A glutamate on one helix of the target, a winged helix DNA-binding domain-containing protein from Actinomycetes, sits ringed by side chains of the starting antibody Fv. Two form salt bridges with it, and three more lie against it. Every structure here, and every gain, loss or lack of change in binding, is a computational estimate and not a measurement.

Target: MNSTNRRHPRLDLNPAFTNPLRFSLMAALSGAESLTFKYARDFLDTTDSTLSKHISALEELGYVQVSKGFAGKFPQTSIKLSGAGKRAWRDHLDVLRAIAQSGPAPS

Starting Fv: VH: EVTLKESGPALVKPTQTLTLTCTFSGFSKDDNFPVIGWIRQPPGKALEWLANIFLSDKKRYNPSLKNRLTISKDTSKNQVVLTMTNMDPVDTATYYCARSEVLSFNVWGQGTMVTVSS VL: DIQMTQSPSSLSASVGDRVTITCLASEDIYGQLAWYQQKPGKAPKLLIYAASRLQSGVPSRFSGSGSGTDYTLTISSLQPEDFATYYCQQAYKFPLTFGGGTKVEIK

Predicted complex (target, then binder):
Amino acid sequence: MNSTNRRHPRLDLNPAFTNPLRFSLMAALSGAESLTFKYARDFLDTTDSTLSKHISALEELGYVQVSKGFAGKFPQTSIKLSGAGKRAWRDHLDVLRAIAQSGPAPS
Amino acid sequence: EVTLKESGPALVKPTQTLTLTCTFSGFSKDDNFPVIGWIRQPPGKALEWLANIFLSDKKRYNPSLKNRLTISKDTSKNQVVLTMTNMDPVDTATYYCARSEVLSFNVWGQGTMVTVSS
Amino acid sequence: DIQMTQSPSSLSASVGDRVTITCLASEDIYGQLAWYQQKPGKAPKLLIYAASRLQSGVPSRFSGSGSGTDYTLTISSLQPEDFATYYCQQAYKFPLTFGGGTKVEIK
């Protein structure tokens, strides 16, 4: 529903980004080419298991790409946004802005 | 522009193993390996999801067929391979590979018809 | 597993008619619903994702709506190229499941 048809912008919110940690992960990834798993975990003040669950969900949706390799002899996981993830994130921020601007006038 | 093409046998005998290959090209550099799913459609019937494979090599299978399905990838050849064991005439269908985004299939191959009969 | 019930199974319509197809999910899918068009001998084509978002290149006469368990595909003015079978698919959780299809035929 557009403005002439009275469509509330919340109907365009992406439910994949409603969890606060997942939202914060998307924001961090949007500002970087990639992040290591350890950096993202520490930056977001979370645990391995919690972060892994959210990365897994975003990968299943096609929003992030997960690369597994090594830093020297140690396993290292890196995460970056896919093209679809970048678009979805930008669209989500636009929807949030529209929601913030759509409130009824104070009476 | 992403394109997909299925290849494999048109005819399989009961009890044999079906092997299908999906070859893809044209994806963006931001998406080094697309999320690929397999879907089948028996003649005149609805679509049935079979499996998905992700860049991390994570896999999801239809639980009604899990013991019969194996999905794998070869990123150097831009290929995804599906195997399905113990084929039966009820498995006669057109088999599609497709790119998954937001768990929706936005690019499909043309499909390959597989007939299971003696 | 989430069962998708589509209705009607078939319908007859004339060019220019407004066509409505419904899809019911056996549980809440939070707007995670896709619609596909399939013509005989061809692969399905994605029309709508996330319940209401139009896929690129799809004519604006196609629209999707709904929430919770109840979803609708609308063709506002049926064109000759729209005679096809339409499928819904829940995109919420694995296993991904499809509706039984709705065949739209010329009257």
């Amino acid at each position: 529903m557009n403005s002439t048809n009275r469509r509330h912008p919340r109907l365009d919110l992406n439910p994949a980004f409603t969890n606060p940690l997942r939202f914060s992960l998307m924001a961090a990834l949007s500002g970087a080419e990639s992040l290591t798993f350890k950096y993202a975990r520490d930056f977001l003040d979370t645990t391995d298991s919690t972060l892994s669950k959210h990365i897994s969900a975003l990968e299943e949706l096609g929003y992030v790409q997960v690369s597994k390799g090594f830093a020297g002899k140690f396993p290292q996981t890196s995460i970056k946004l896919s093209g679809a993830g970048k678009r979805a994130w930008r669209d989500h921020l636009d929807v949030l802005r529209a929601i913030a601007q759509s409130g009824p006038a104070p009476s | 522009e992403v394109t997909l093409k299925e290849s494999g046998p048109a005819l399989v005998k009961p009890t044999q193993t079906l092997t299908l290959t999906c070859t893809f090209s044209g994806f963006s550099k931001d998406d080094n390996f697309p999320v690929i799913g397999w879907i089948r459609q028996p003649p005149g019937k609805a679509l049935e999801w079979l499996a998905n494979i992700f860049l991390s090599d994570k896999k999801r299978y239809n639980p009604s067929l899990k013991n019969r399905l194996t999905i794998s990838k070869d990123t150097s050849k831009n290929q995804v391979v599906l195997t399905m064991t113990n084929m039966d005439p009820v498995d006669t269908a057109t088999y599609y590979c497709a790119r998954s985004e937001v768990l929706s299939f936005n690019v499909w191959g043309q499909g390959t018809m597989v007939t299971v009969s003696s | 597993d989430i069962q998708m019930t589509q209705s009607p199974s078939s319908l007859s319509a004339s060019v220019g008619d407004r066509v409505t197809i419904t899809c019911l999910a056996s549980e809440d899918i939070y707007g995670q619903l896709a619609w596909y068009q399939q013509k005989p001998g061809k692969a399905p084509k994605l029309l709508i994702y996330a319940a209401s978002r139009l896929q690129s290149g799809v004519p604006s006469r196609f629209s999707g709506s709904g929430s919770g368990t109840d979803y609708t595909l609308t063709i506002s003015s049926l064109q000759p190229e729209d005679f096809a079978t339409y499928y819904c698919q829940q995109a919420y959780k694995f296993p991904l499941t499809f509706g039984g299809g709705t065949k739209v035929e010329i009257k």

H: and L: mark the binder's heavy and light chains, and unprefixed residues, such as that glutamate, Glu60, belong to the target. Numbering runs sequentially along each chain.

## Variant 1: H:D30W

H:Asp30, in CDR-H1, forms a salt bridge with Lys86. Tryptophan in its place is predicted to impair binding. The variant cannot be placed reliably on the target, but losing the charge pair is a likely cost.

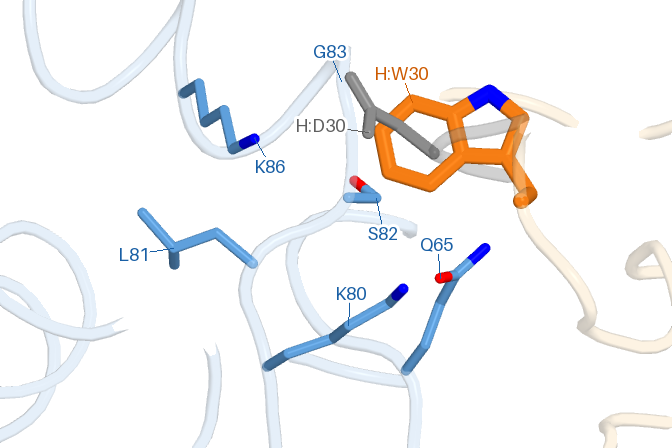
H:D30W near Lys80, Gly83 and Lys86, with the old side chain gray, the new one orange and target residues blue. In every panel, a dashed line is a polar contact in that particular model; the description keeps to bonds found in a majority of the models.

## Variant 2: L:Q32L

L:Gln32, in CDR-L1, only grazes Pro15. With leucine, predicted affinity is lower. The modelled complex is uncertain, and so faint an original contact does not explain the drop.

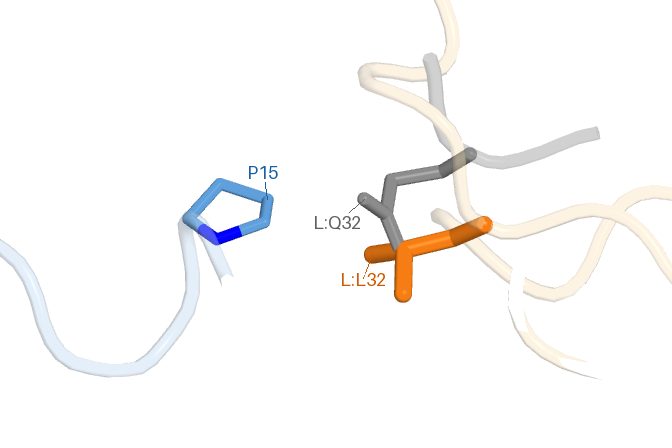
L:Q32L beside Pro15.

## Variant 3: H:D31T

H:Asp31 hydrogen-bonds to the backbone of Gly83, at the start of a helix. Threonine lowers predicted affinity and leaves the binding geometry unresolved. Aspartate often suits the exposed backbone NH groups where a helix begins, and a neutral hydroxyl may be a poorer partner.

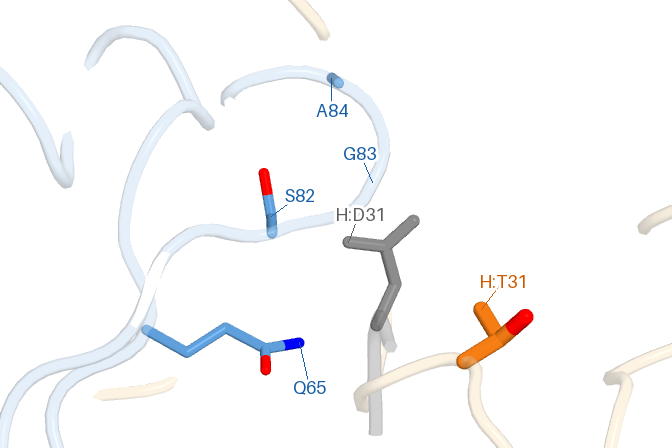
H:D31T, overlaid on the earlier design's pose, near Ser82, Gly83 and Ala84.

## Variant 4: L:Q32R and L:R53Y

Arginine replaces L:Gln32 near Pro15, while tyrosine replaces L:Arg53, a CDR-L2 residue hydrogen-bonded to the Asp12 backbone. The pair is predicted to impair binding. No dependable structure emerges. Losing the backbone bond could matter, but the two edits cannot be judged separately.

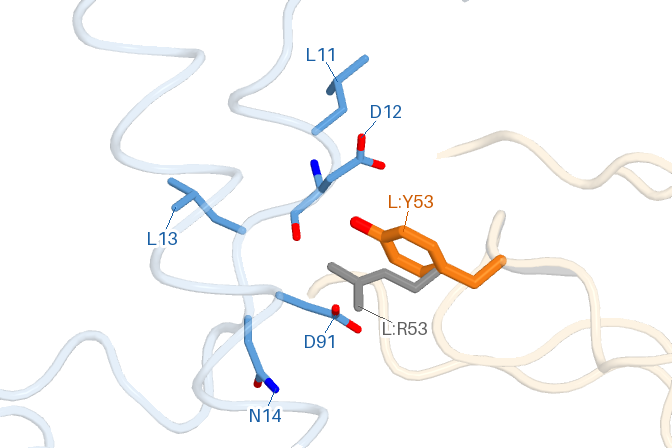
L:R53Y, overlaid on the earlier design's pose, near Asp12, Asn14 and Asp91.

## Variant 5: H:D31M

Methionine takes the place of H:Asp31, the partner of the Gly83 backbone. Predicted affinity is lower, so the starting design remains the running best. The new contacts are uncertain, but methionine, like threonine, lacks the carboxylate that seems to suit this helix end.

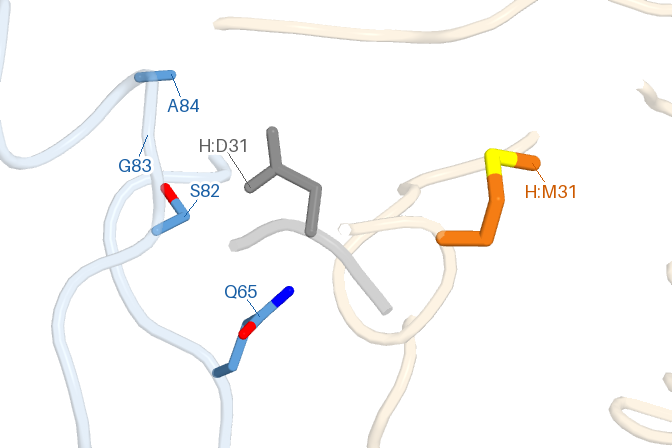
H:D31M, overlaid on the earlier design's pose, near Gln65 and Gly83.

## Variant 6: H:F54Y

H:Phe54, in CDR-H2, lies against Glu59 and Glu60. Tyrosine is predicted to improve binding, and this variant becomes the running best. The ring keeps both contacts and adds a hydrogen bond to the Glu60 backbone, while the backbone of H:Asp30 gains one to Lys80. The hydroxyl plausibly gives this polar surface a partner without sacrificing packing.

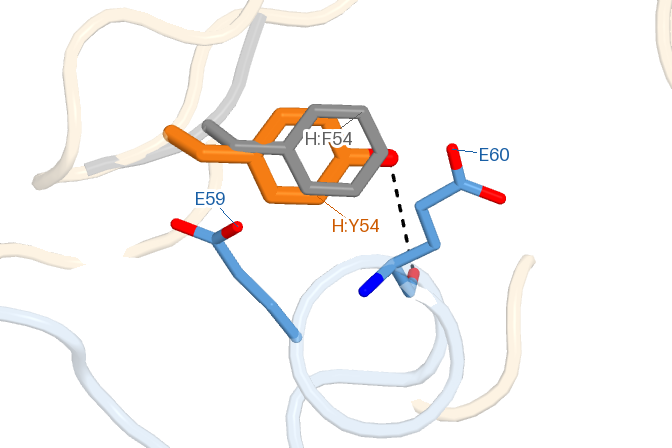
H:F54Y against Glu59 and Glu60.

## Variant 7: H:N32Y and L:S52Y

H:Asn32 hydrogen-bonds to Ser67 and Lys80 and, through its backbone, to Gln65. L:Ser52 has no consistent target contact. With tyrosine at both, predicted affinity is higher, and both edits are carried forward.

H:Tyr32 keeps the backbone bond and trades the other two for packing against Lys80, whose long aliphatic stem can support a ring. L:Tyr52 still makes no lasting contact. The heavy-chain edit offers the more visible explanation, but no variant isolates it.

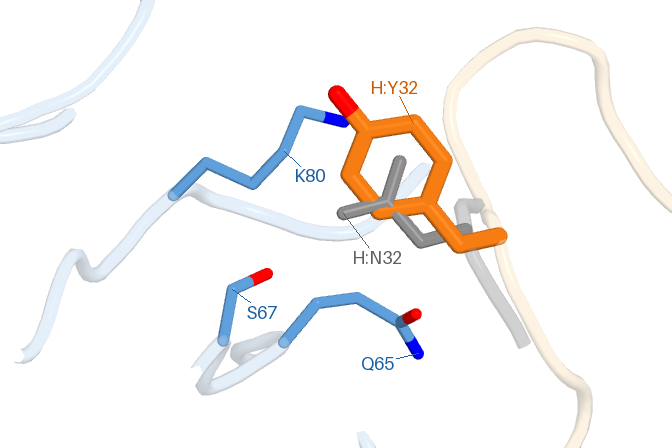
H:N32Y among Gln65, Ser67 and Lys80.

## Variant 8: H:D30Y and H:F33P

H:Asp30 now rests against its salt-bridge partner Lys86 and bonds through its backbone to Lys80. The backbone of H:Phe33 bonds to Gln65. Tyrosine and proline at these positions are predicted to impair binding severely. The complex is poorly defined. Tyrosine removes a charge, while proline removes a backbone NH and constrains the loop, so either could be responsible.

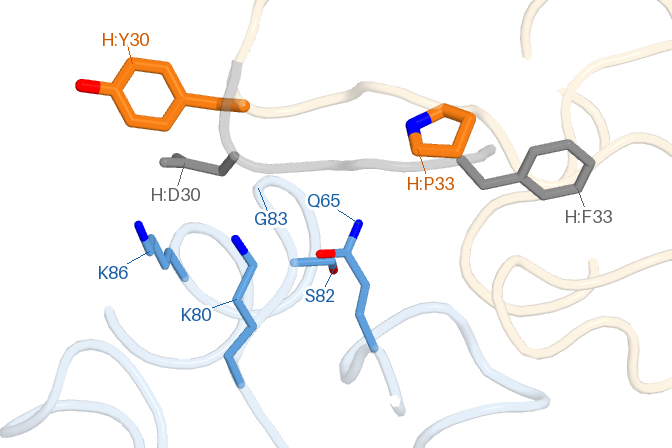
H:D30Y and H:F33P near Gln65, Lys80 and Lys86.

## Variant 9: H:Y54F

In the running best, H:Tyr54 lies against Glu59 and Glu60, though its hydrogen bond no longer appears. Returning to phenylalanine lowers predicted affinity. The ring touches the same residues, and H:Leu55, H:Ser56 and H:Lys58 even gain contacts. The contacts thus leave the result unexplained, but tyrosine is favored in both backgrounds.

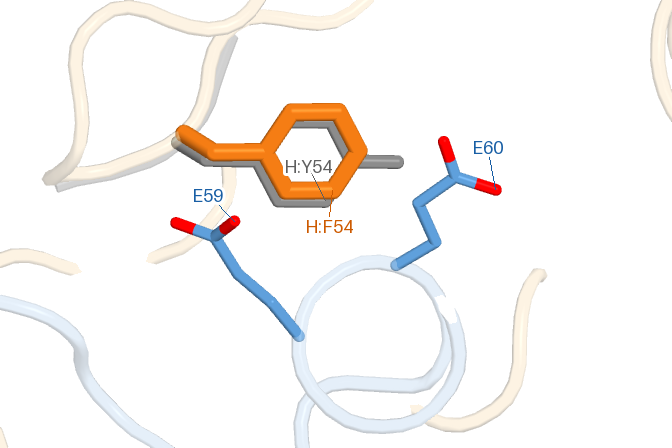
H:Y54F against Glu59 and Glu60.

## Variant 10: H:K58H and H:V102W

H:Lys58 hydrogen-bonds to Ser56 and lies along Glu60 in a salt bridge. H:Val102, in CDR-H3, pairs backbone to backbone with Leu61 and touches Tyr63. With histidine and tryptophan, predicted affinity is far lower. No reliable binding mode results. Histidine, shorter and mostly neutral, may forfeit the salt bridge, and tryptophan may crowd the backbone pairing, but their shares are unknown.

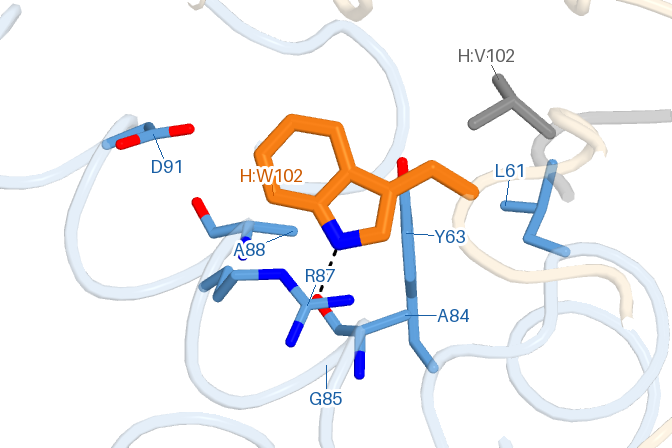
H:V102W near Leu61, Tyr63, Ala84 and Arg87.

## Variant 11: H:K58N

This edit changes only H:Lys58, the partner of Ser56 and Glu60. It is predicted to impair binding. Asparagine hydrogen-bonds to Glu60, but the salt bridge and the Ser56 bond disappear. Elsewhere, H:Ser56 gains a backbone bond to Glu59 and H:Tyr32 loses its bond to Gln65. This acidic patch appears to prefer a long, positive side chain.

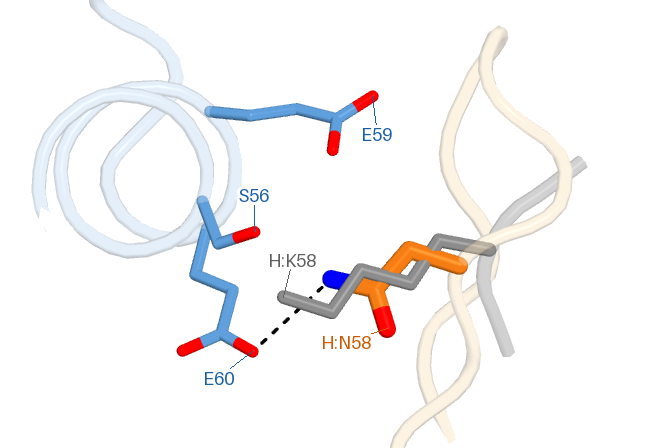
H:K58N beside Ser56, Glu59 and Glu60.

## Variant 12: H:L103K

H:Leu103, in CDR-H3, rests on Leu61. Lysine is predicted to improve binding and joins the running best. It only brushes Glu60 and Leu61. Meanwhile, the H:Ser56 backbone bonds to Glu59, H:Lys58 bonds to the Ser56 backbone, and H:Asp31 loses contact with Ser82. Extra positive charge near the glutamates may help, even without a salt bridge of its own.

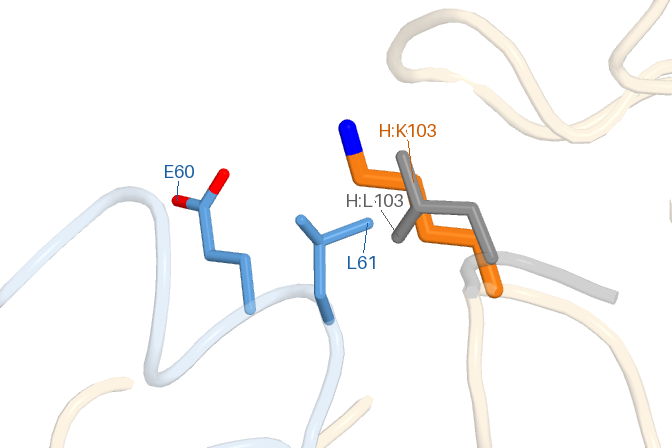
H:L103K near Glu60 and Leu61.

## Variant 13: H:K103N and L:F94M

H:Lys103 skims Glu60 and Leu61, and L:Phe94, in CDR-L3, presses against Glu60. With asparagine and methionine, predicted affinity is lower. H:Asn103 stays at the margin, L:Met94 scarcely reaches Glu60, and H:Asp30 loses its contact with Gly83. The missing charge, the missing ring or both could account for the drop.

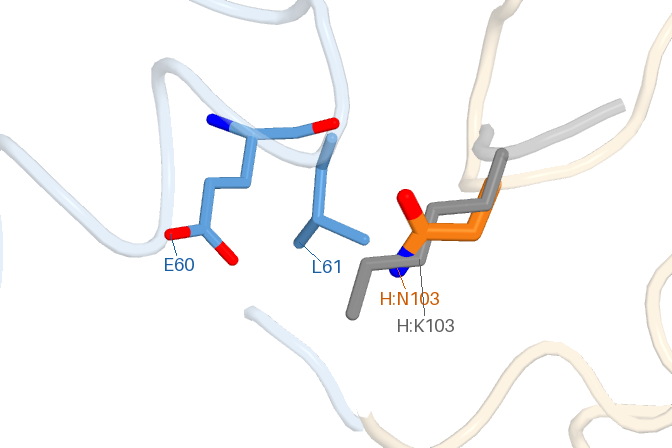
H:K103N near Glu60 and Leu61.

## Variant 14: H:F33S

H:Phe33 meets the target through a backbone hydrogen bond to Gln65. Serine is predicted to impair binding sharply, and the complex cannot be modelled with confidence. Serine could make the same bond, so the ring may matter by holding CDR-H1 in shape.

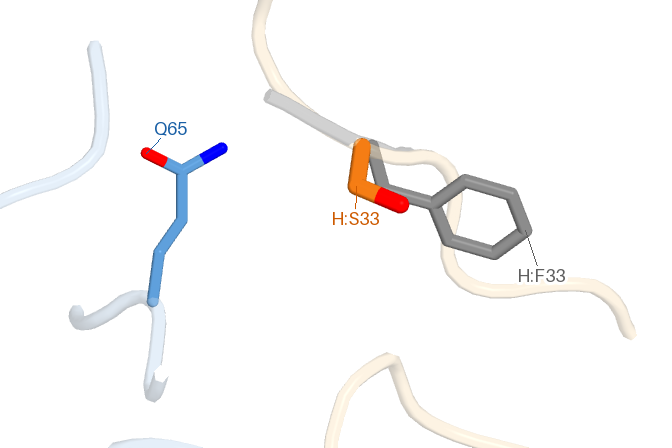
H:F33S beside Gln65.

## Variant 15: H:D31A

H:Asp31 still bonds to the Gly83 backbone. With alanine, predicted affinity is much lower. The bond is gone, and H:Ala31 merely grazes Gln65. H:Tyr32 gains packing against Gln65, but H:Asp30 loses its backbone bond to Lys80 and its packing against Gly83 and Lys86. The carboxylate, absent from all three replacements tried, probably helps anchor this stretch of loop.

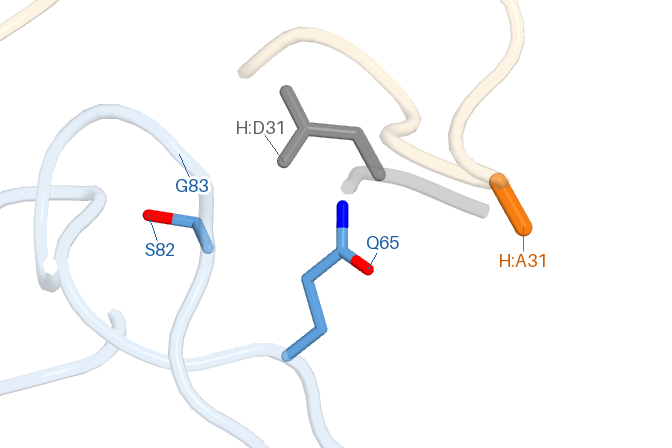
H:D31A near Gln65, Ser82 and Gly83.

## Variant 16: H:S56Q and L:F94H

H:Ser56 bonds to Glu59 through both side chain and backbone, and sits against Val66 with their backbones paired. L:Phe94 lies on Glu60. Glutamine and histidine together are predicted to impair binding greatly. Their placement is uncertain. Glutamine may be too large for so close an approach, and histidine may pack less well, though neither is tested alone.

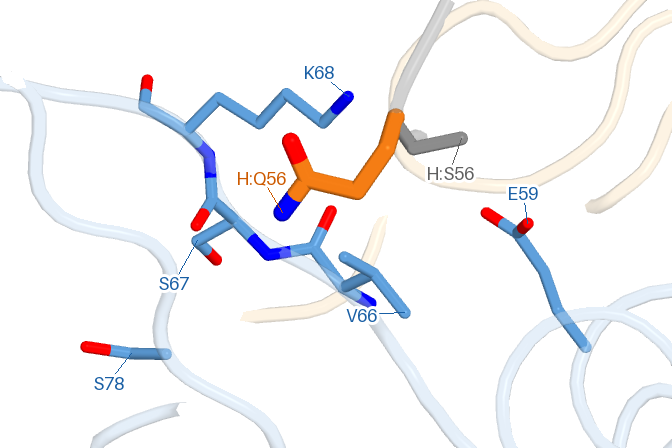
H:S56Q, overlaid on the earlier design's pose, near Glu59, Val66 and Lys68.

## The overall best

Variant 12 is the best design, carrying H:N32Y, H:F54Y, H:L103K and L:S52Y. Its predicted affinity is far higher than that of the start, and its interface is modelled with moderate confidence.

Final Fv: VH: EVTLKESGPALVKPTQTLTLTCTFSGFSKDDYFPVIGWIRQPPGKALEWLANIYLSDKKRYNPSLKNRLTISKDTSKNQVVLTMTNMDPVDTATYYCARSEVKSFNVWGQGTMVTVSS VL: DIQMTQSPSSLSASVGDRVTITCLASEDIYGQLAWYQQKPGKAPKLLIYAAYRLQSGVPSRFSGSGSGTDYTLTISSLQPEDFATYYCQQAYKFPLTFGGGTKVEIK

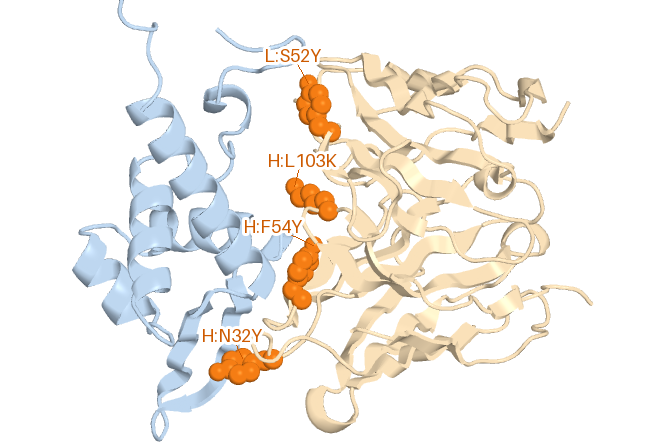
The whole final complex, with the target pale blue, the binder pale orange and side chains that differ from the start as orange spheres.

## What this target wants

Around Glu59 and Glu60, the predictions favor positive charge and aromatic packing: lysine at H:58 and H:103, and tyrosine over phenylalanine at H:54. H:Arg60 and L:Phe94 complete that patch, though neither is tested alone. Along the helix from Gly83 to Arg87, they favor acidic partners, H:Asp30 and H:Asp31, with the unedited H:Glu101 pairing with Arg87.

On the strand, Gln65 and Val66 bond to the binder's backbone at H:Tyr32, H:Phe33 and H:Ser56, and Leu61 does the same at H:Val102. The predictions argue against removing the CDR-H1 carboxylates, neutralizing H:Lys58 or shrinking H:Phe33 to serine. Proline at H:33 and larger side chains at H:56 or H:102 also look risky, although that evidence comes only from paired edits.